Interviewer: What is the target?

Designer: A phosphotyrosine protein phosphatase from a Micrococcales bacterium, possibly just one domain of it.

Interviewer: Here is its sequence: MAVHDLEDLPLDQQLAVREARRRLTEEFGDTVGEETIYQVLAASWAHIEAGARIKHHVPLLAERFARAELRAFARMNGQHDGTPAVLFLDRHDSGRGKMAKVLLADKLNGQVIAMSAGTDPDVIVSPVIIEVMKEWDLHLEHAFPKPYTSQMLQAADIIVTFGDACTLGIPSGANHESWQVQDPRDLDAEQVRAIRGDLSERIDDMITRLPRT

And here is the starting minibinder: MEELRKIAEQAKKNFAAAKTLEEKMSVTFSFLYDIVIEFDISNPNNSDGADDFQAVFLEFEEKAENADEAEIIAEFEKAYAKTMKLIERYSR

Predicted structure:
């Protein structure tokens, strides 16, 4: 991938780059050299810019992409605060994975990085899932299905897959668990409540195996 | 979350002081950018929350394309209200 020269950008975007670079250096400068931070930001900008029709979001998404890359890099090199990371990987990321993620995040409240993703994500999280999780004061109305990324796979200490999810992309030697949980798509609320209970129990068990519980 | 409220408070003052369509748009984009980034930095374990705030940015961007001044005023108020609702939710 060719390095994008951020100095050729319009002046307003150059200011956005300067501020993003300052923030990332403040966060990661003790872990990653300033030149590496700049190169990651430049690559992230090029990646985001290639798909953009409307240019206002490019600085924002580029900074966020770069931050995620730098967080994953720091984590792979043991340079993080020790918070365990769990990825729930499903096909559609519209049911089981989202439920599991929000349950884990609630149970450990800041003591875990809980992620979910799909190999073939749906457009929206199922309304019945949102309703059932809200009964336990767990909010998914702003959640959306997402494709997995290499950053998620690299950052996770445990990768959990559900039944029919594709596992071919999981790194060799990864700490991987497969959970046999029914796909809640097209199920009614009573059935989804049963899946919620099953997931809650499985997560309670998994927590006993996480460091720093 | 106090920092997010400070950003929002300043944005409302800046928007009221903005004289042109371009200034109003610039204030709004800066506001929404700063909200997302502050949340993302302060909440490294909750990237989904940062995505929620980012969705407000992206919606404003879409609505602002070819918008007149009256439309930008309305869209700022919508974006501000959505941001404040998210701040309240993540403050619990």
């Amino acid at each position: 991938m060719a390095v994008h020269d951020l100095e050729d950008l319009p002046l307003d975007q150059q200011l956005a780059v300067r501020e993003a670079r300052r923030r990332l250096t403040e966060e990661f400068g003790d872990t990653v050299g300033e030149e590496t931070i700049y190169q990651v930001l430049a690559a992230s900008w090029a990646h985001i810019e290639a798909g953009a029709r409307i240019k206002h979001h490019v600085p924002l998404l580029a900074e966020r992409f770069a931050r995620a890359e730098l967080r994953a890099f720091a984590r792979m090199n043991g340079q993080h605060d020790g918070t365990p990371a769990v990825l729930f990987l499903d096909r559609h990321d519209s049911g089981r994975g989202k439920m599991a993620k929000v349950l884990l995040a609630d149970k450990l409240n800041g003591q875990v990085i809980a992620m979910s993703a799909g190999t073939d994500p749906d457009v929206i999280v199922s309304p019945v899932i949102i309703e059932v999780m809200k009964e336990w004061d767990l909010h998914l109305e702003h959640a959306f299905p997402k494709p997995y990324t290499s950053q998620m796979l690299q950052a996770a200490d445990i990768i959990v897959t559900f039944g029919d999810a594709c596992t071919l992309g999981i790194p060799s030697g990864a700490n991987h668990e497969s959970w046999q949980v029914q796909d809640p798509r097209d199920l009614d609320a009573e059935q989804v409540r049963a899946i919620r209970g099953d997931l809650s129990e499985r997560i309670d068990d998994m927590i006993t195996r996480l460091p720093r519980t | 979350m106090e920092e997010l409220r400070k950003i929002a408070e300043q944005a409302k003052k800046n928007f009221a002081a903005a004289k042109t369509l371009e200034e109003k748009m610039s204030v709004t984009f800066s506001f929404l950018y700063d909200i997302v980034i502050e949340f993302d930095i302060s909440n490294p374990n909750n990237s989904d929350g940062a995505d929620d705030f980012q969705a407000v940015f992206l919606e404003f961007e879409e609505k602002a394309e070819n918008a007149d001044e009256a439309e930008i005023i309305a869209e700022f108020e919508k974006a501000y209200a959505k941001t404040m609702k998210l701040i309240e939710r993540y403050s619990r």

Where does it sit?

Designer: Its second and third helices lie against a target helix bearing L60, L61, R64 and R67, with H56, H57 and R23 nearby. All structures and effects on binding here are a model's plausible guesses, and none is measured.

Interviewer: Each candidate alters the template, the best design so far. What do the binder substitutions Q54W and E61S do?

Designer: The candidate is far inferior by the score. In the template's third helix, Q54 hydrogen-bonds to target R64 and touches L61, while E61 hydrogen-bonds to target H56 and H57. The candidate has no reliable predicted placement. Losing those bonds may be why, but neither substitution can be singled out.

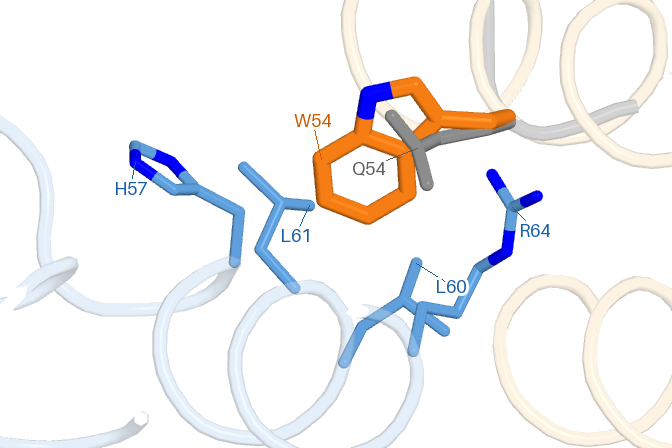
Q54W near target L61 and R64, with the variant overlaid on the earlier pose, the old side chain gray, the new one orange and target residues blue. Here and below, any dashes link polar atoms that lie close in one sampled model; the description keeps to bonds found in a majority of the models.

Interviewer: What about D40E, in the second helix?

Designer: The score is about level. Binder D40 forms salt bridges with target R64, R67 and R71. The longer glutamate keeps those to R64 and R67, plus a backbone hydrogen bond to R71, so either acid seems to suit this positive patch.

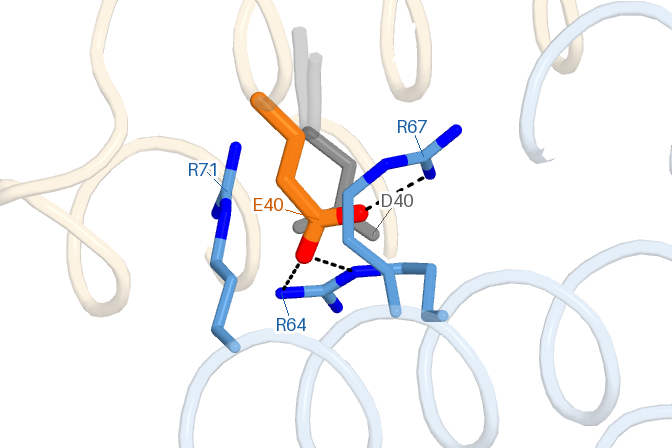
D40E with target R64, R67 and R71.

Interviewer: And S42K, in the same helix?

Designer: It is superior by the score and becomes the template. Neither serine nor lysine touches the target consistently, so contacts don't explain the gain.

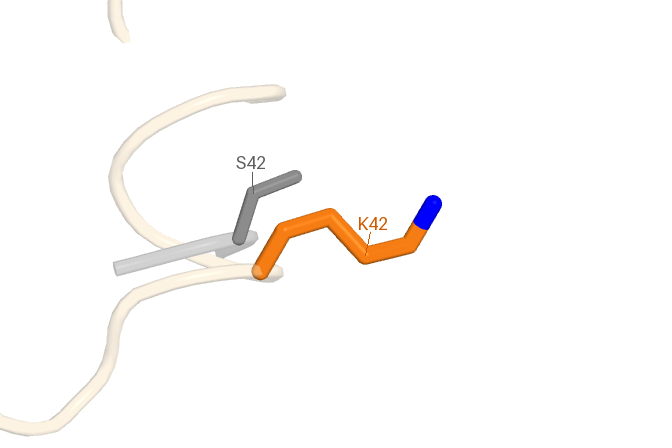
S42K, with no target residue close enough to draw.

Interviewer: How does F57Y fare, in the third helix?

Designer: About even with the template. Both rings rest against target H56, H57 and L60. Tyrosine adds a hydrogen bond to the H56 backbone, without evident benefit.

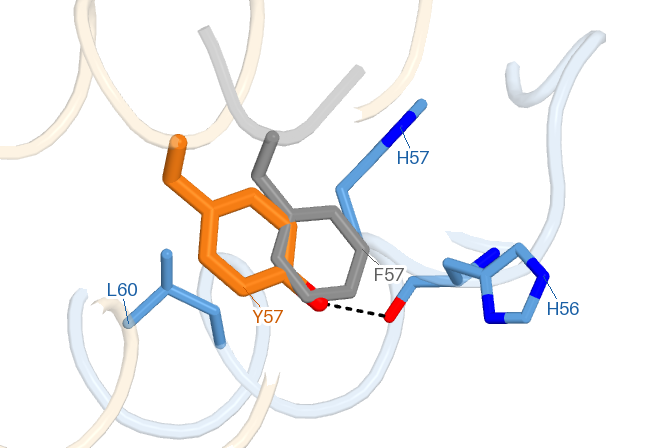
F57Y with target H56, H57 and L60.

Interviewer: And its neighbor, L58I?

Designer: The score hardly moves. Leucine touches target H57, whereas the differently branched isoleucine touches H142, apparently an even trade.

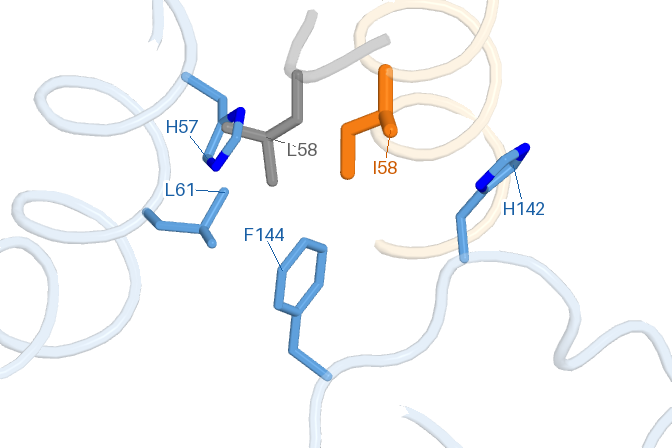
L58I with target H57, L61, H142 and F144.

Interviewer: What happens with F57W?

Designer: It is comparable by the score. Tryptophan keeps target H57 and L60 but leaves H56, and binder E61 loses its hydrogen bonds to the backbone of both histidines. Position 57 seems to tolerate different aromatic rings.

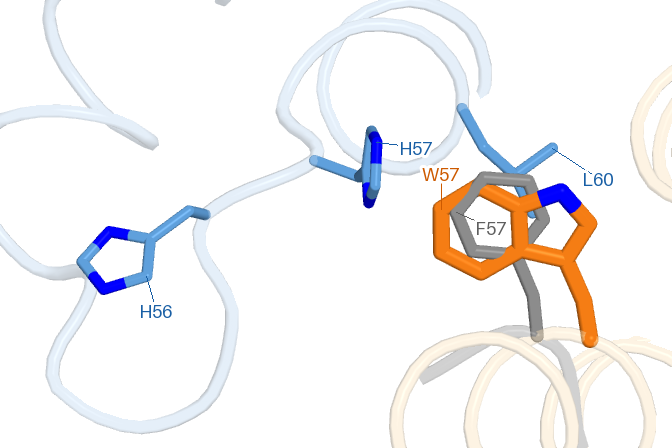
F57W with target H56, H57 and L60.

Interviewer: What does D52N do?

Designer: It leaves the score essentially unchanged. This third-helix aspartate only grazes target H142, and the neutral asparagine only grazes H139, so the charge probably matters little.

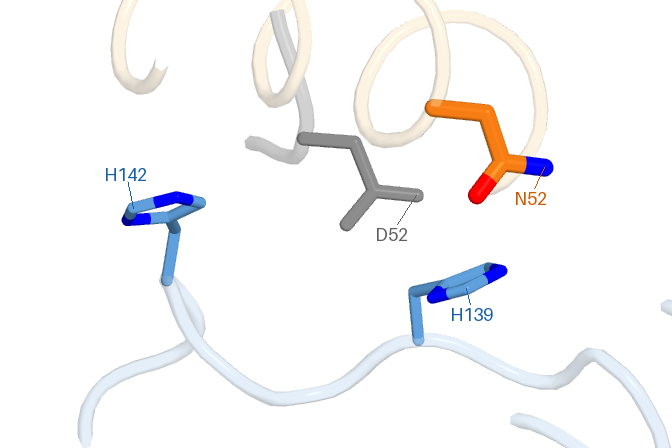
D52N with target H139 and H142.

Interviewer: How about D48W with A50I, early in that helix?

Designer: Together they roughly match the template. Binder D48 gives up its salt bridge with target K101, and tryptophan lies against L138. Isoleucine presses on target R64, which alanine scarcely reaches, while binder D40 loses its bridge to R64. Added packing may offset the lost charge pairs.

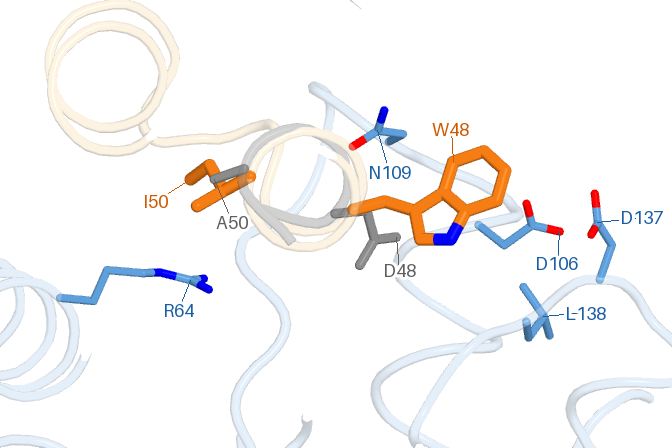
D48W and A50I near target R64 and L138, with the old binder overlaid on the new pose.

Interviewer: And Q54Y with E62S?

Designer: That pair is inferior by the score. Tyrosine contacts target L60, L61, R64 and F144 but lacks glutamine's hydrogen bond to R64, and binder D40's bridge to R64 also goes. Position 62 makes no lasting contact either way. A bulky ring at 54 may disturb the polar network, as could be true of tryptophan, though neither appears alone.

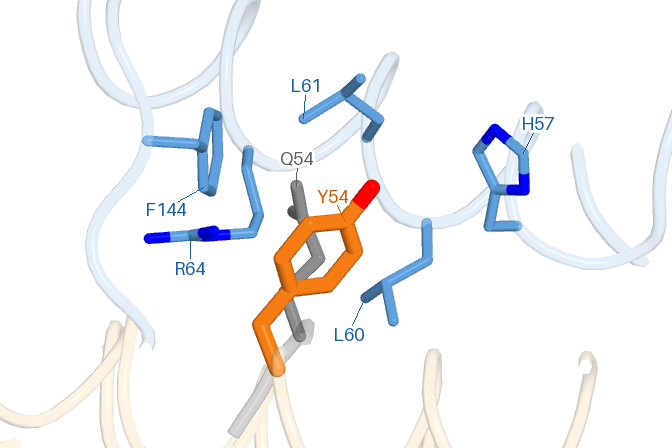
Q54Y with target L60, L61, R64 and F144.

Interviewer: What comes of I37K with A55V?

Designer: By the score, this candidate is inferior. Binder I37, in the second helix, nestles against target R23, L60 and E63. Lysine keeps only R23, bringing positive charges together. Valine at 55 touches target H142 just as alanine does, so I suspect the lysine, although the pair doesn't isolate it.

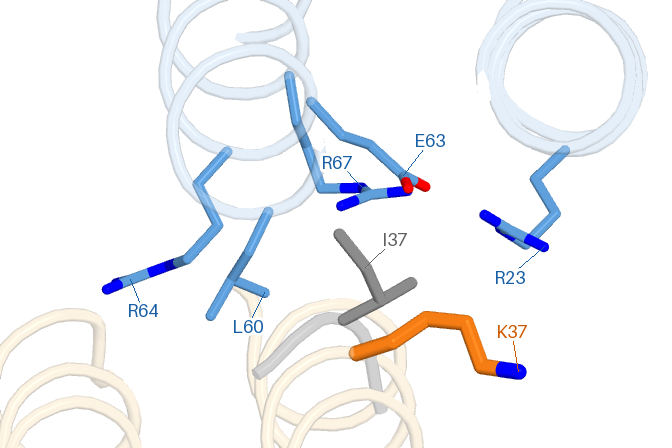
I37K with target R23, L60, E63, R64 and R67.

Interviewer: What about I37D alone?

Designer: Far inferior by the score. Aspartate gains salt bridges with target R23 and R67, but sits near the negative E63 and loses L60. Both charged replacements abandon L60, which suggests that hydrophobic packing matters more here than charge pairing.

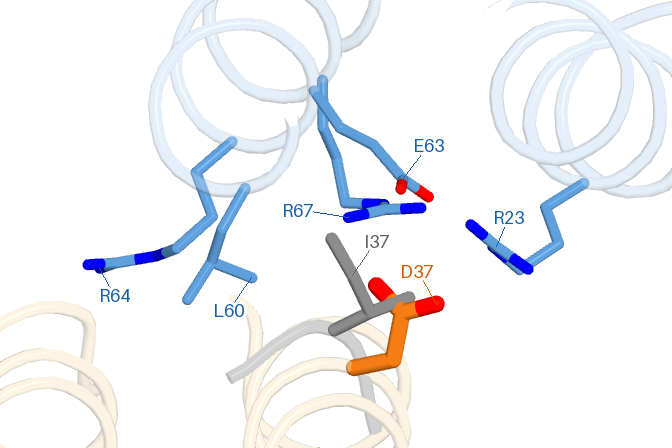
I37D with target R23, L60, E63, R64 and R67.

Interviewer: And F29K, earlier in the second helix?

Designer: The two designs score alike. Phenylalanine leans on target H56, while lysine finds no regular partner, so that contact looks dispensable.

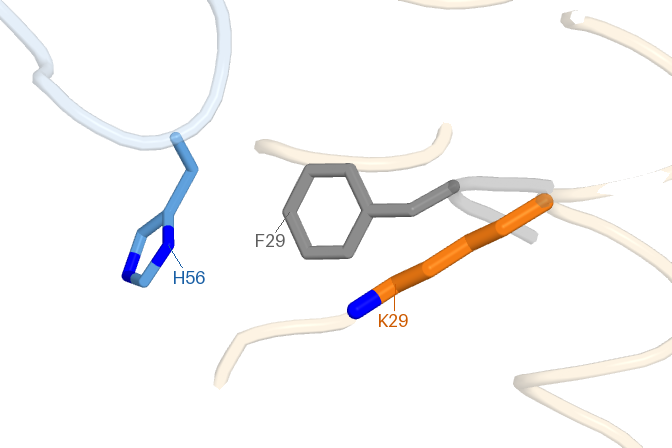
F29K with target H56.

Interviewer: What do S47P and D48S do at the start of the third helix?

Designer: They give a candidate superior by the score, which becomes the template, S42K included. Proline keeps serine's backbone hydrogen bond to target R64 and adds packing against I113. S48 merely brushes target A105 and drops the bridge to K101, which binder D51 takes up. Binder N45 trades its hydrogen bond to target G110 for one to D81. Proline often suits a helix's first turn and may steady this one, but the credit belongs to the pair.

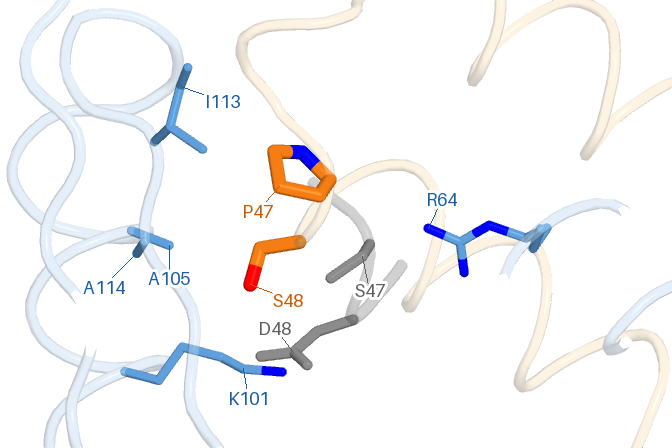
S47P and D48S with target R64, K101, A105 and I113.

Interviewer: How does Y90W do, in the fourth helix?

Designer: It makes no real difference to the score. Tryptophan settles against target N109, which tyrosine hardly reaches, while binder A55 loses touch with H142. The larger ring brings no apparent advantage.

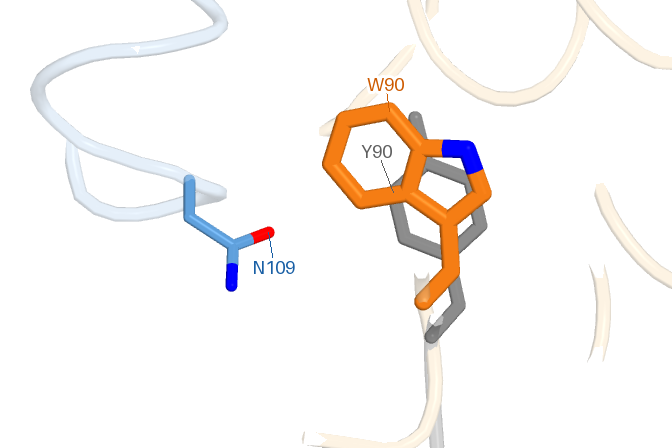
Y90W with target N109.

Interviewer: And I41K with N45T?

Designer: The result is far inferior by the score. At the second helix's end, I41 touches target E27 and R67, and lysine loses the R67 contact. In the following loop, N45 hydrogen-bonds to target D81 and T83, and threonine exchanges these bonds for one to the G110 backbone. Binder E65 also loses its bridge to target R53. Either a positive charge near arginines or the altered loop bonding could be responsible.

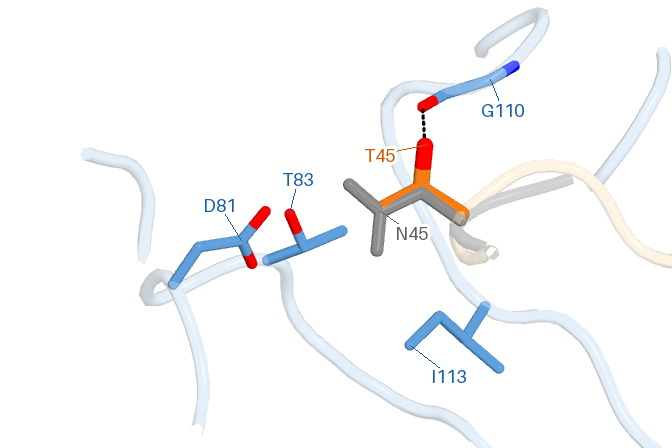
N45T with target D81, T83, G110 and I113.

Interviewer: What about Y33K, in the second helix?

Designer: It is superior by the score and becomes the template. Tyrosine lies against target P59 and L60 and hydrogen-bonds to E63. Lysine retains only L60 and approaches the like-charged R23, so the contacts leave this gain unexplained.

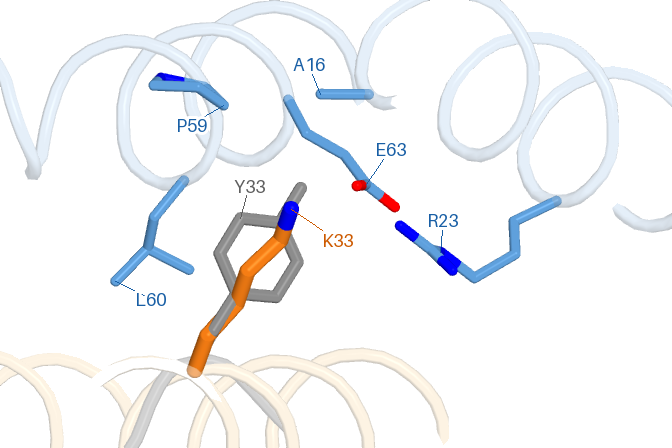
Y33K with target R23, P59, L60 and E63.

Interviewer: Which design is best overall?

Designer: The one carrying Y33K, S42K, S47P and D48S. It is far superior to the start by the score, and its interface is predicted with confidence. Its sequence is: MEELRKIAEQAKKNFAAAKTLEEKMSVTFSFLKDIVIEFDIKNPNNPSGADDFQAVFLEFEEKAENADEAEIIAEFEKAYAKTMKLIERYSR

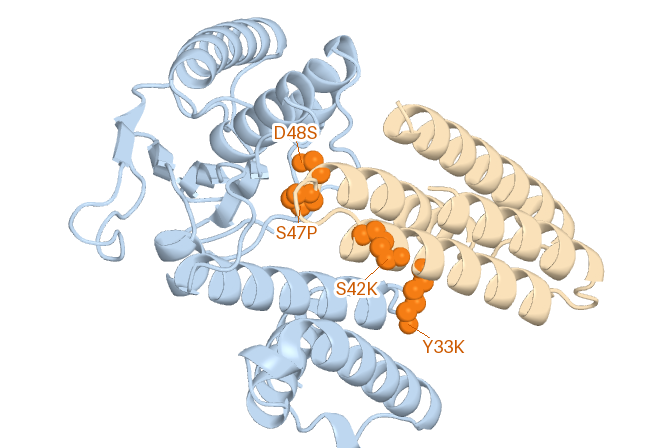
The whole final complex, with the target pale blue, the binder pale orange and side chains that differ from the start as orange spheres.

Interviewer: So what does this target want from a binder?

Designer: The predictions favor hydrophobic packing around target L60, supplied by binder V36, I37 and an aromatic ring at 57. Beside that, they favor an acid at binder 40 facing the arginine patch, with D51 bridging target R64 and K101. The best design also keeps I41 against target R67, and polar side chains at binder 45, 54 and 61, where N45 bonds to D81 and T83, Q54 to R64, and E61 to H56 and H57. Proline at 47 with serine at 48 is favored as a pair, and lysines at 33 and 42 are favored for unclear reasons.

The predictions argue against charge at binder 37. With less certainty, because the substitutions come in pairs, they also discourage large rings at 54, serine at 61, and lysine at 41 with threonine at 45. Extra contacts alone, as with F57Y or Y90W, need not improve predicted binding.